# Mutating a nanobody against a NifU domain protein

The target was a NIF system FeS cluster assembly NifU C-terminal domain-containing protein from unclassified Chloroflexota. Its binding site lay across two helical stretches and a loop.

Target sequence: MEDRVEKIIDKVRPAFGVNIVELVTIRDGVVEVRVIPSACAAGISQETVLLLLEEQIKEEMPEIKEVVAVEA

Starting nanobody (VHH): QVQLQESGGGSVQAGGSLRLSCVASGSLSSLNMVDWYRQAPGKQRELVAGIFRSGTLHYGDFVKGRFTISRDNAKNTVYLQMDSLKPEDTAVYYCAALLVPRDELGEMYWGHGTQVTVSS

Backbone model:
């Protein structure tokens, strides 16, 4: 399960801008990620990153309920 | 390759309305996500609204029901209806799209931006 999620993250990574996304865990249909923002003005917002991941993951893994960020 | 062209920006008084358009080259239905972003001078770029290929909509918190995103796939166009505009909405508005080819890395495409100016 985690391997599939990591592959999806890699596929859509260009849409993260300069944000770094790390998979933390998957529990009860919730994917927890860490989003490390950059001060670079060209970056995409953390909110958009989470929504994008949720949409893409749900397309391939309909059992996933949501994607949330956790603190570093 | 996807090209995006924004239009509909301009100057309005506070409380006014504007409708932005983003026309995409190729088929809009093939894009995984189309978003509107804005950036005011000295501020970070922020999400305004977006629409996923599924039709799911999302909005930035500051929108508070004042803006509406919609899509017309036949015209390859995404719209942003902006109502009850405030001086704080003054920014350059950008259209952005994500295309994720099958079994390949996705690519983000950005328009050139359109200026929106709201005077008090």
């Amino acid at each position: 399960m985690e391997d599939r999620v990591e592959k999806i993250i890699d596929k859509v990574r260009p849409a993260f801008g300069v944000n770094i996304v790390e998979l933390v865990t998957i529990r009860d249909g919730v994917v927890e990620v860490r989003v490390i923002p950059s001060a670079c003005a060209a970056g995409i917002s953390q909110e958009t990153v989470l929504l994008l991941l949720e949409e893409q993951i749900k397309e391939e893994m309909p059992e996933i309920k949501e994607v949330v960020a956790v603190e570093a | 390759q996807v090209q995006l062209q924004e239009s509909g920006g301009g100057s309005v008084q506070a409380g006014g309305s504007l409708r932005l358009s983003c026309v995409a080259s190729g088929s809009l239905s093939s894009l995984n996500m189309v978003d509107w972003y804005r950036q005011a001078p000295g501020k970070q770029r922020e999400l305004v609204a977006g629409i996923f290929r599924s039709g799911t909509l999302h909005y930035g918190d500051f929108v508070k029901g004042r803006f509406t995103i919609s899509r017309d796939n036949a015209k390859n166009t995404v719209y942003l209806q902006m109502d009850s505009l405030k001086p704080e909405d003054t920014a350059v508005y950008y259209c952005a799209a994500l295309l994720v080819p099958r079994d390949e890395l996705g690519e983000m495409y950005w328009g050139h931006g359109t200026q929106v100016t709201v005077s008090s």

On the target, one stretch presented D10, K11, V12, P14 and A15. The other presented T48, the hydrophobic L51 and L52, and the polar E54, E55, Q56 and E59, while the loop supplied C40, A42, G43 and I44. Numbering is sequential along each chain, and all mutations were in the binder, whose variable loops are CDR1, CDR2 and CDR3. All structures and binding effects were computed and would need confirming by experiment.

## Mutant 1: F52D, L105F, E107G

Binder F52 in CDR2 rested against target L51, L52 and E55. In CDR3, L105 grazed target D10 and K11, and E107 had no steady partner. The mutant ranked worse than the starting design and was dropped. It had no reliable pose, but aspartate plausibly lost hydrophobic contact while bringing negative charge near target E55.

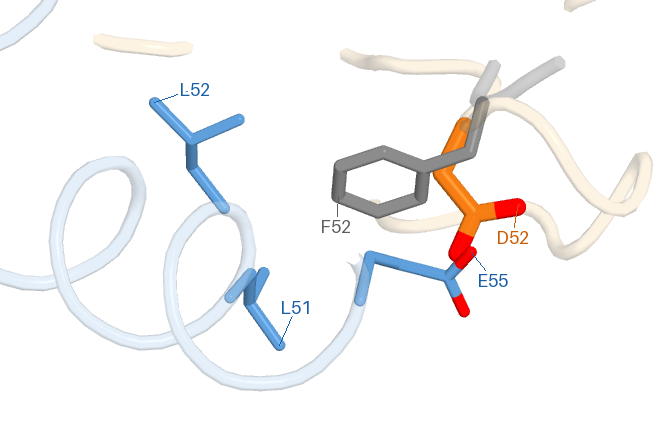
F52D overlaid on the earlier pose, with the old side chain gray, the new one orange, and target L51, L52 and E55 blue. These views use one predicted model apiece and draw its polar contacts as dashes; a bond that most other predictions lack is treated as absent in the text.

## Mutant 2: H58S, L98I, E104Y

In CDR3, L98 touched target A15 and L52, and E104 brushed target K11, whereas H58 in CDR2 made no lasting contact. This combination was predicted to bind worse, so the starting design stayed. No dependable pose emerged to explain the loss.

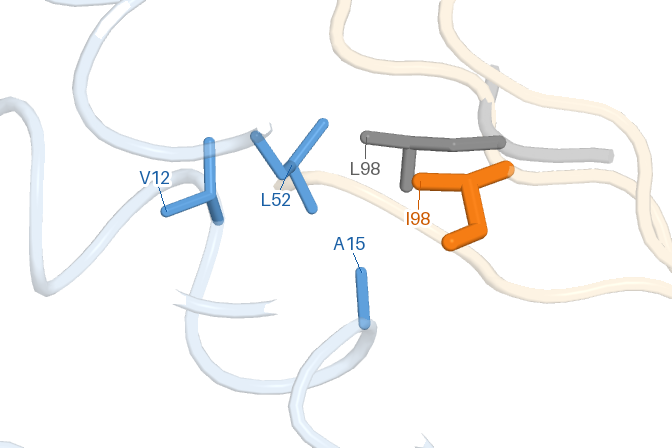
L98I beside target V12, A15 and L52.

## Mutant 3: N32F, F52V, T56R

N32 in CDR1 hydrogen-bonded to target Q56. In CDR2, T56 hydrogen-bonded to target E55, and F52 covered target L51, L52 and E55. The mutant ranked better and became the best design so far.

The new F32 spread over target V12, L52, E55 and Q56, while the smaller V52 retained target L51 and E55. Binder R56 lay against target L51 and formed a salt bridge with target E54, and framework L47 gained a backbone hydrogen bond to target A42. Broader packing and complementary charge probably helped, although no mutation could be credited alone.

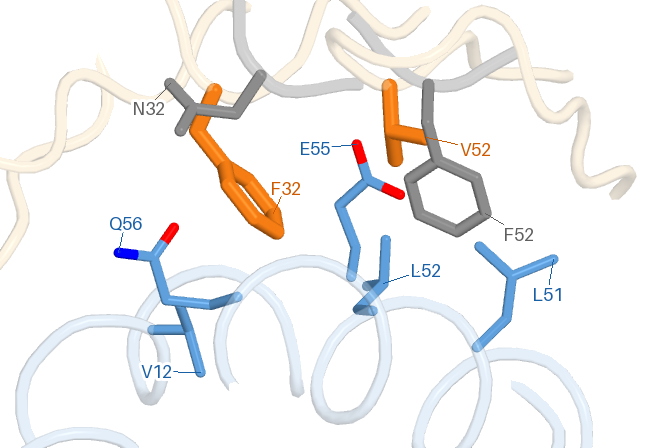
N32F and F52V with target V12, L51, L52, E55 and Q56.

## Mutant 4: S54M, R56T, R102Y

S54 in CDR2 hydrogen-bonded to target E55 through both side chain and backbone. Binder R56 engaged target L51 and E54, and R102 in CDR3 made a backbone hydrogen bond to target K11. Predicted binding was far worse, and mutant 3 was kept. The pose was uncertain, but removing a hydroxyl and a positive charge probably spoiled the match to the target's glutamates.

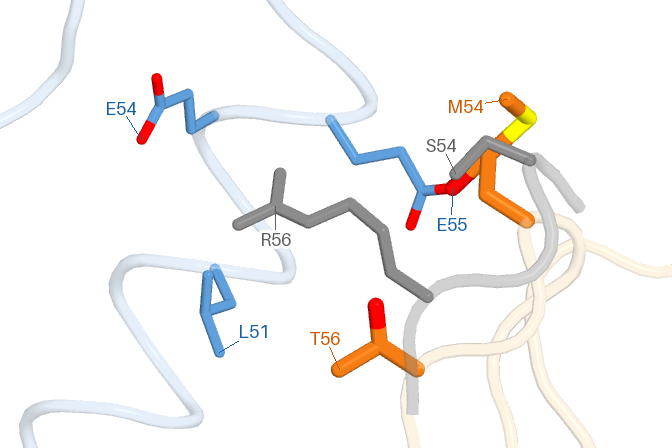
R56T and S54M near target L51, E54 and E55.

## Mutant 5: R53N

R53 in CDR2 formed a salt bridge with target E59. With this mutation alone, the design ranked far worse than mutant 3 and could not be placed confidently. Asparagine is short and neutral, so the result suggested that arginine's reach, charge or both mattered.

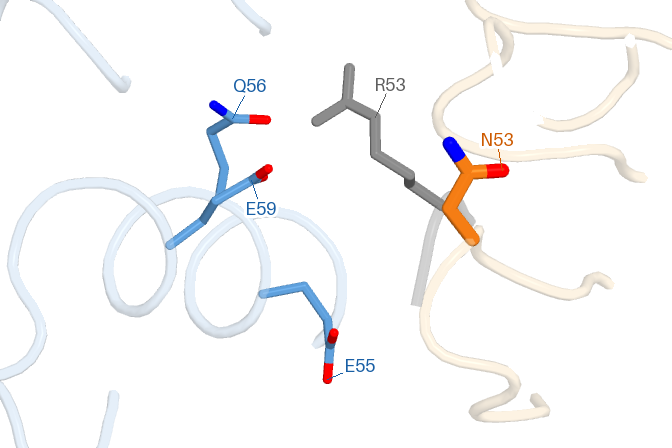
R53N with target E55, Q56 and E59.

## Mutant 6: V52F, H58F, L105P

Binder V52 touched target L51 and E55, H58 now met target T48, and L105 rested on target D10. The mutant ranked worse, leaving mutant 3 ahead.

F52 regained target L52 and F58 added target L51, but backbone hydrogen bonds from binder S54 to target E55 and binder D61 to target G43 disappeared. Accommodating both rings, or the rigid proline, may have disturbed the fit.

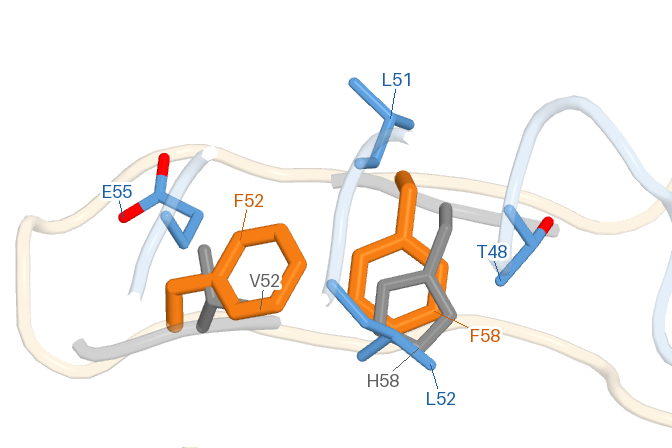
V52F and H58F against target T48, L51, L52 and E55.

## Mutant 7: F32L, G106P, M108L

Binder F32 contacted target V12, L52, E55 and Q56. In CDR3, G106 shared a backbone hydrogen bond with target K11, and M108 touched target P14. The mutant was predicted to bind far worse than mutant 3.

The binder shifted, leaving L32 only grazing target Q56 and moving L108 onto target I44. Proline lacks a backbone amide hydrogen and restricts loop shape, which may explain why P106 lost the bond to target K11.

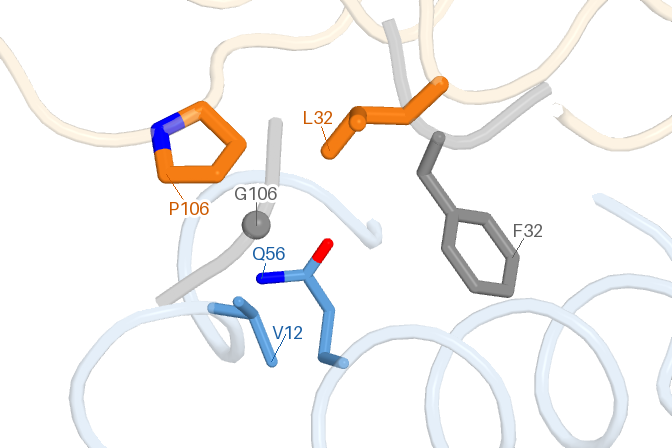
F32L and G106P near target V12 and Q56, with the old binder overlaid on the new pose.

## Mutant 8: F32H, R56E, P101W

Binder F32 spanned both helical stretches, R56 paired with target E54, and P101 in CDR3 skimmed target K11. This set ranked far worse than mutant 3 and gave no trustworthy pose. Glutamate probably faced repulsion from the acidic helix, and histidine offered a less hydrophobic ring.

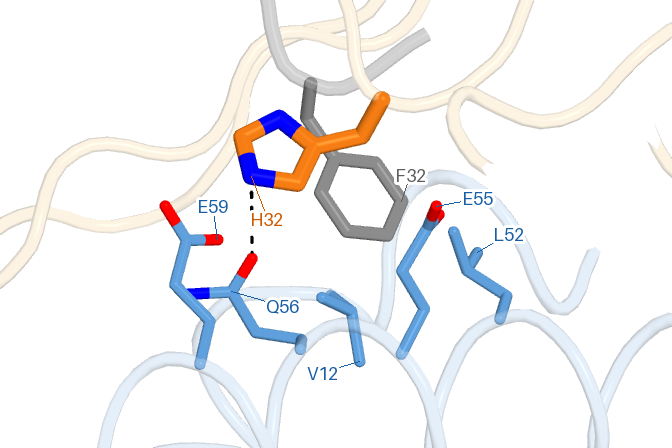
F32H among target V12, L52, E55 and Q56.

## Mutant 9: R56Y

Binder R56 combined packing against target L51 with its salt bridge to target E54. The tyrosine mutant was predicted to bind far worse, so mutant 3 stood. Although the pose was unresolved, this single change suggested that a neutral ring could not replace a flexible, positive side chain here.

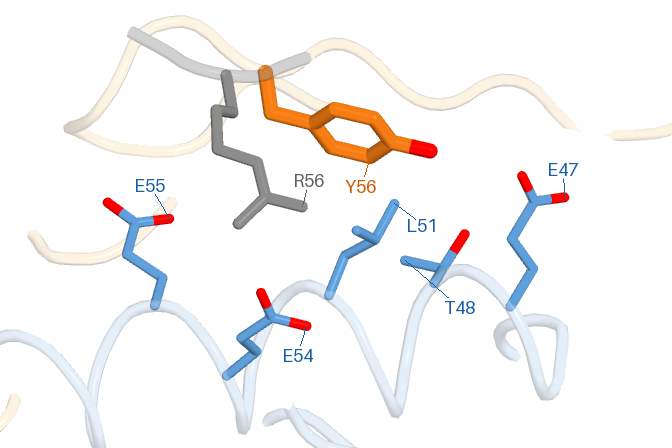
R56Y near target L51, E54 and E55.

## Mutant 10: V100I

V100 in CDR3 lay against target K11. Isoleucine ranked better and was carried forward. It kept that contact and also reached target Q56, although binder R102 lost its backbone hydrogen bond to target K11. The extra carbon probably filled space between the helices while preserving valine's branched shape.

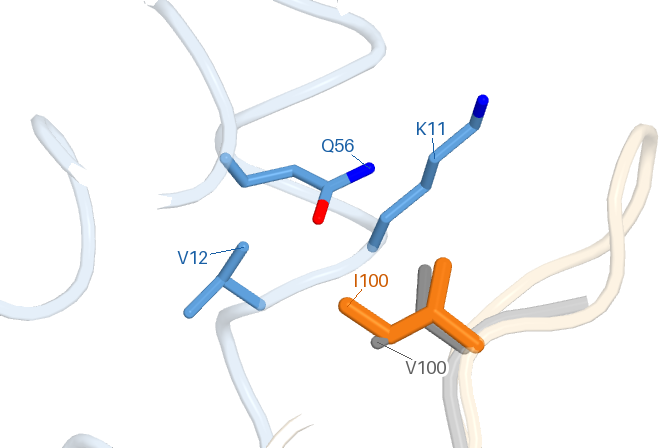
V100I with target K11, V12 and Q56.

## Mutant 11: M33I, V52F, L57M

M33 in CDR1 contacted target A15 and L52. In CDR2, V52 met target L51 and E55, and L57 brushed target L51. Against mutant 10, the result ranked far worse.

F52 added target L52, but I33 scarcely reached that residue and M57 had no steady contact. Framework contacts with target C40 and A42 were lost, and binder D61 approached the like-charged target E47. Altered packing may have seated the framework less favorably.

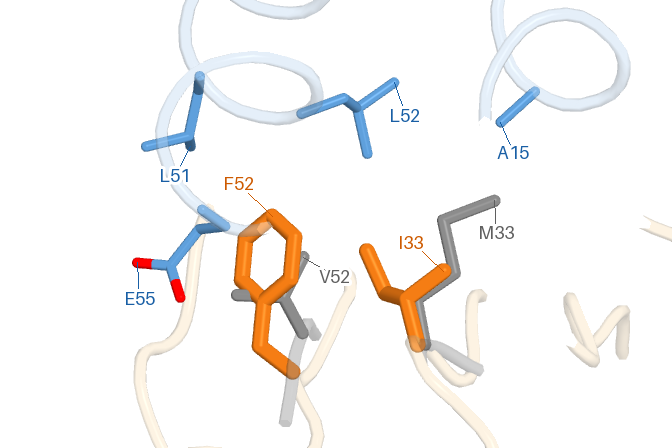
V52F and M33I beside target A15, L51, L52 and E55.

## Mutant 12: V52F, H58F, L105E

Binder V52 sat against target L51 and E55, H58 against target T48, and L105 against target D10. Binding was predicted to be worse, and mutant 10 remained the best design so far.

Both new rings reached target L51 and L52, while E105 made only glancing contacts. Binder F32 lost target V12 and M33 lost target A15. As in mutant 6, extra bulk on the leucines may have cost packing elsewhere.

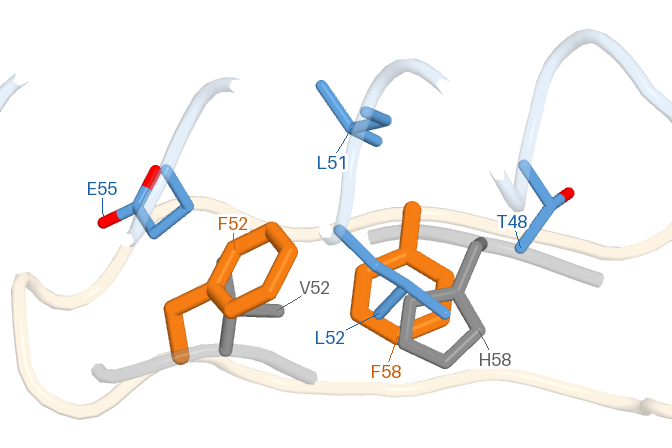
V52F and H58F with target T48, L51, L52 and E55.

## Mutant 13: H58F, L98F, P101R

Binder H58 touched target T48, L98 now rested on target P14, and P101 had no stable contact. This mutant ranked better and replaced mutant 10.

F58 covered target T48, L51 and L52, and F98 covered target V12, P14 and A15, while R101 found no partner. Rings on these largely nonpolar patches apparently outweighed losses such as the bond from binder D61 to target G43. F58 may have fitted better beside binder V52 than F52, but its effect was never isolated.

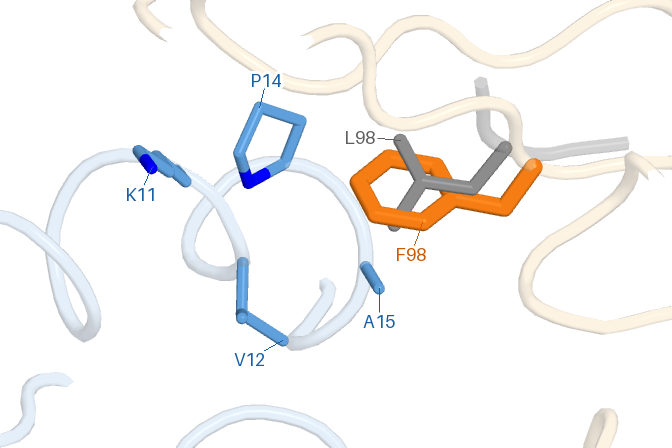
L98F against target K11, V12, P14 and A15.

## Mutant 14: F32H, S54R, I100R

Binder F32 contacted target L52, E55 and Q56, S54 hydrogen-bonded to target E55, and I100 touched target K11 and Q56. The mutant was predicted to bind far worse than mutant 13. Without a reliable pose the cause was unclear, though R54 may have been too large and R100 repelled by target K11.

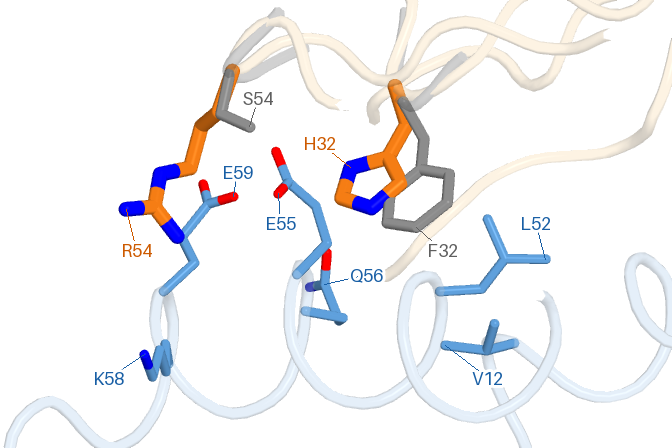
F32H and S54R overlaid on the earlier pose near target L52, E55, Q56 and E59.

## Mutant 15: R53K, S54Y, E104Q

In mutant 13, binder R53 only skimmed target E55 and E59, S54 bonded to target E55, and E104 grazed target K11. The new combination ranked far worse and was discarded. Its placement was uncertain, but tyrosine probably could not reproduce serine's close hydrogen bonding, and lysine kept arginine's charge without its shape.

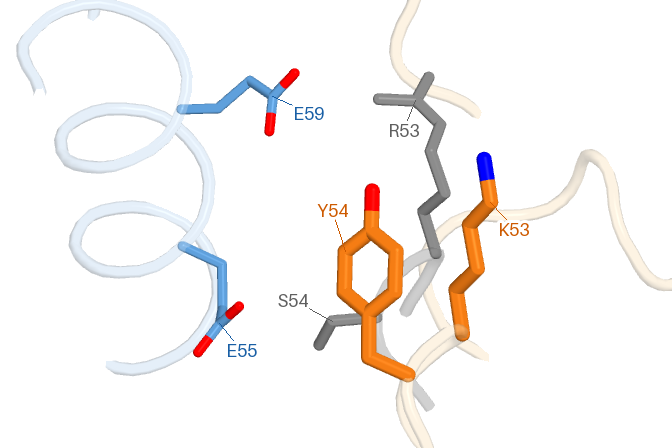
S54Y and R53K beside target E55 and E59.

## Mutant 16: L57T, R102G, L105K

Binder L57 lightly touched target L51, R102 had no steady partner, and L105 lay on target D10. Predicted to bind better, this mutant became the best design so far.

T57 stayed peripheral, G102 made a backbone hydrogen bond to target K11, and K105 settled against target P14. The unchanged binder D103 gained a salt bridge with target K11. Glycine's flexibility may have let CDR3 close around that lysine, though the mutations were not tested separately.

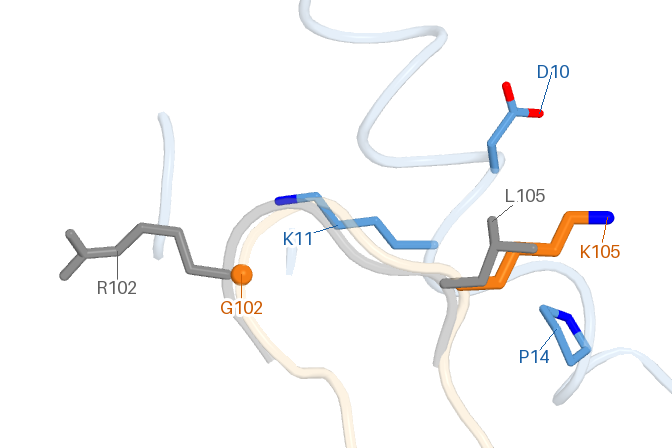
L105K and R102G with target D10, K11 and P14.

## Mutant 17: F32L, R53I, E104H

Binder F32 covered target L52, E55 and Q56, R53 again paired with target E59, and E104 brushed target K11. The mutant ranked far worse than mutant 16.

L32 retained only target L52, I53 lost the salt bridge, and H104 remained marginal. Binder S54 and R56 also lost hydrogen bonds, suggesting a looser fit along the acidic helix.

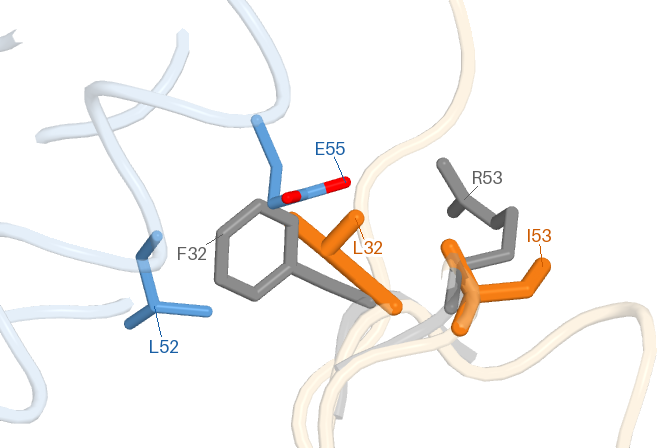
F32L and R53I near target L52 and E55, with the old binder overlaid on the new pose.

## Mutant 18: F98P, G102S, G106D

Binder F98 covered target V12, P14 and A15, while G102 and G106 made backbone hydrogen bonds with target K11. Relative to mutant 16, predicted binding was far worse. No convincing pose emerged, but losing the ring and both flexible glycines probably disrupted the packing and shape of CDR3.

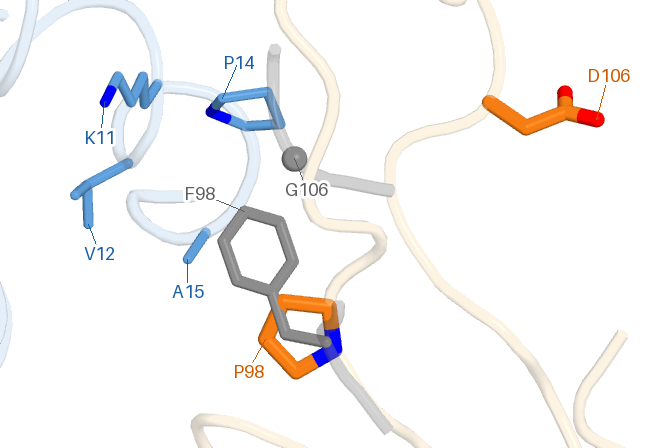
F98P and G106D overlaid on the earlier pose beside target K11, V12, P14 and A15.

## The final design

Mutant 16 was the best overall and ranked far better than the start, with a confidently predicted interface. It carried N32F, F52V, T56R, L57T, H58F, L98F, V100I, P101R, R102G and L105K.

Final sequence: QVQLQESGGGSVQAGGSLRLSCVASGSLSSLFMVDWYRQAPGKQRELVAGIVRSGRTFYGDFVKGRFTISRDNAKNTVYLQMDSLKPEDTAVYYCAAFLIRGDEKGEMYWGHGTQVTVSS

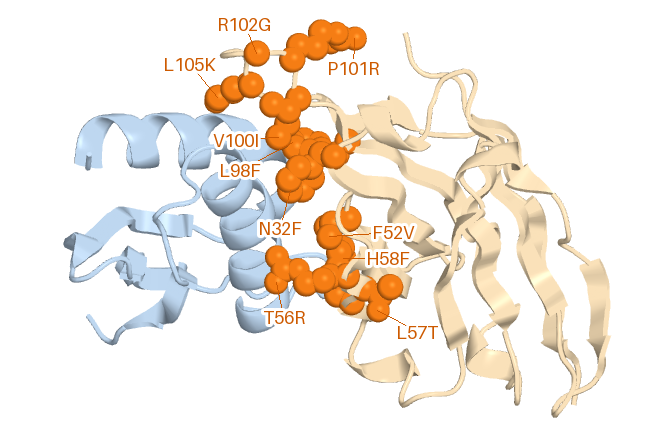
The final complex, with the target pale blue, the binder pale orange and the mutated side chains as orange spheres.

## What this target wanted from a binder

Along the acidic helix, the predictions favored binder R53 and R56 opposite target E59 and E54, with a small S54 hydrogen-bonding to target E55. Over the target's leucines, they favored binder F32, M33 and F58 alongside a compact V52. On the other helix, they favored an aromatic F98 against target V12, P14 and A15, and binder I100, G102, D103 and G106 surrounding target K11 with packing, backbone bonds and negative charge. Framework L47 held the target's loop.

Single mutations supported only binder R53, R56 and I100, so the other preferences were less certain. The predictions argued against removing either arginine, enlarging S54, replacing F32 with leucine or histidine, restoring F52, or giving up G106. Added contact at one position was no guarantee of a better rank when neighboring packing and hydrogen bonds were lost.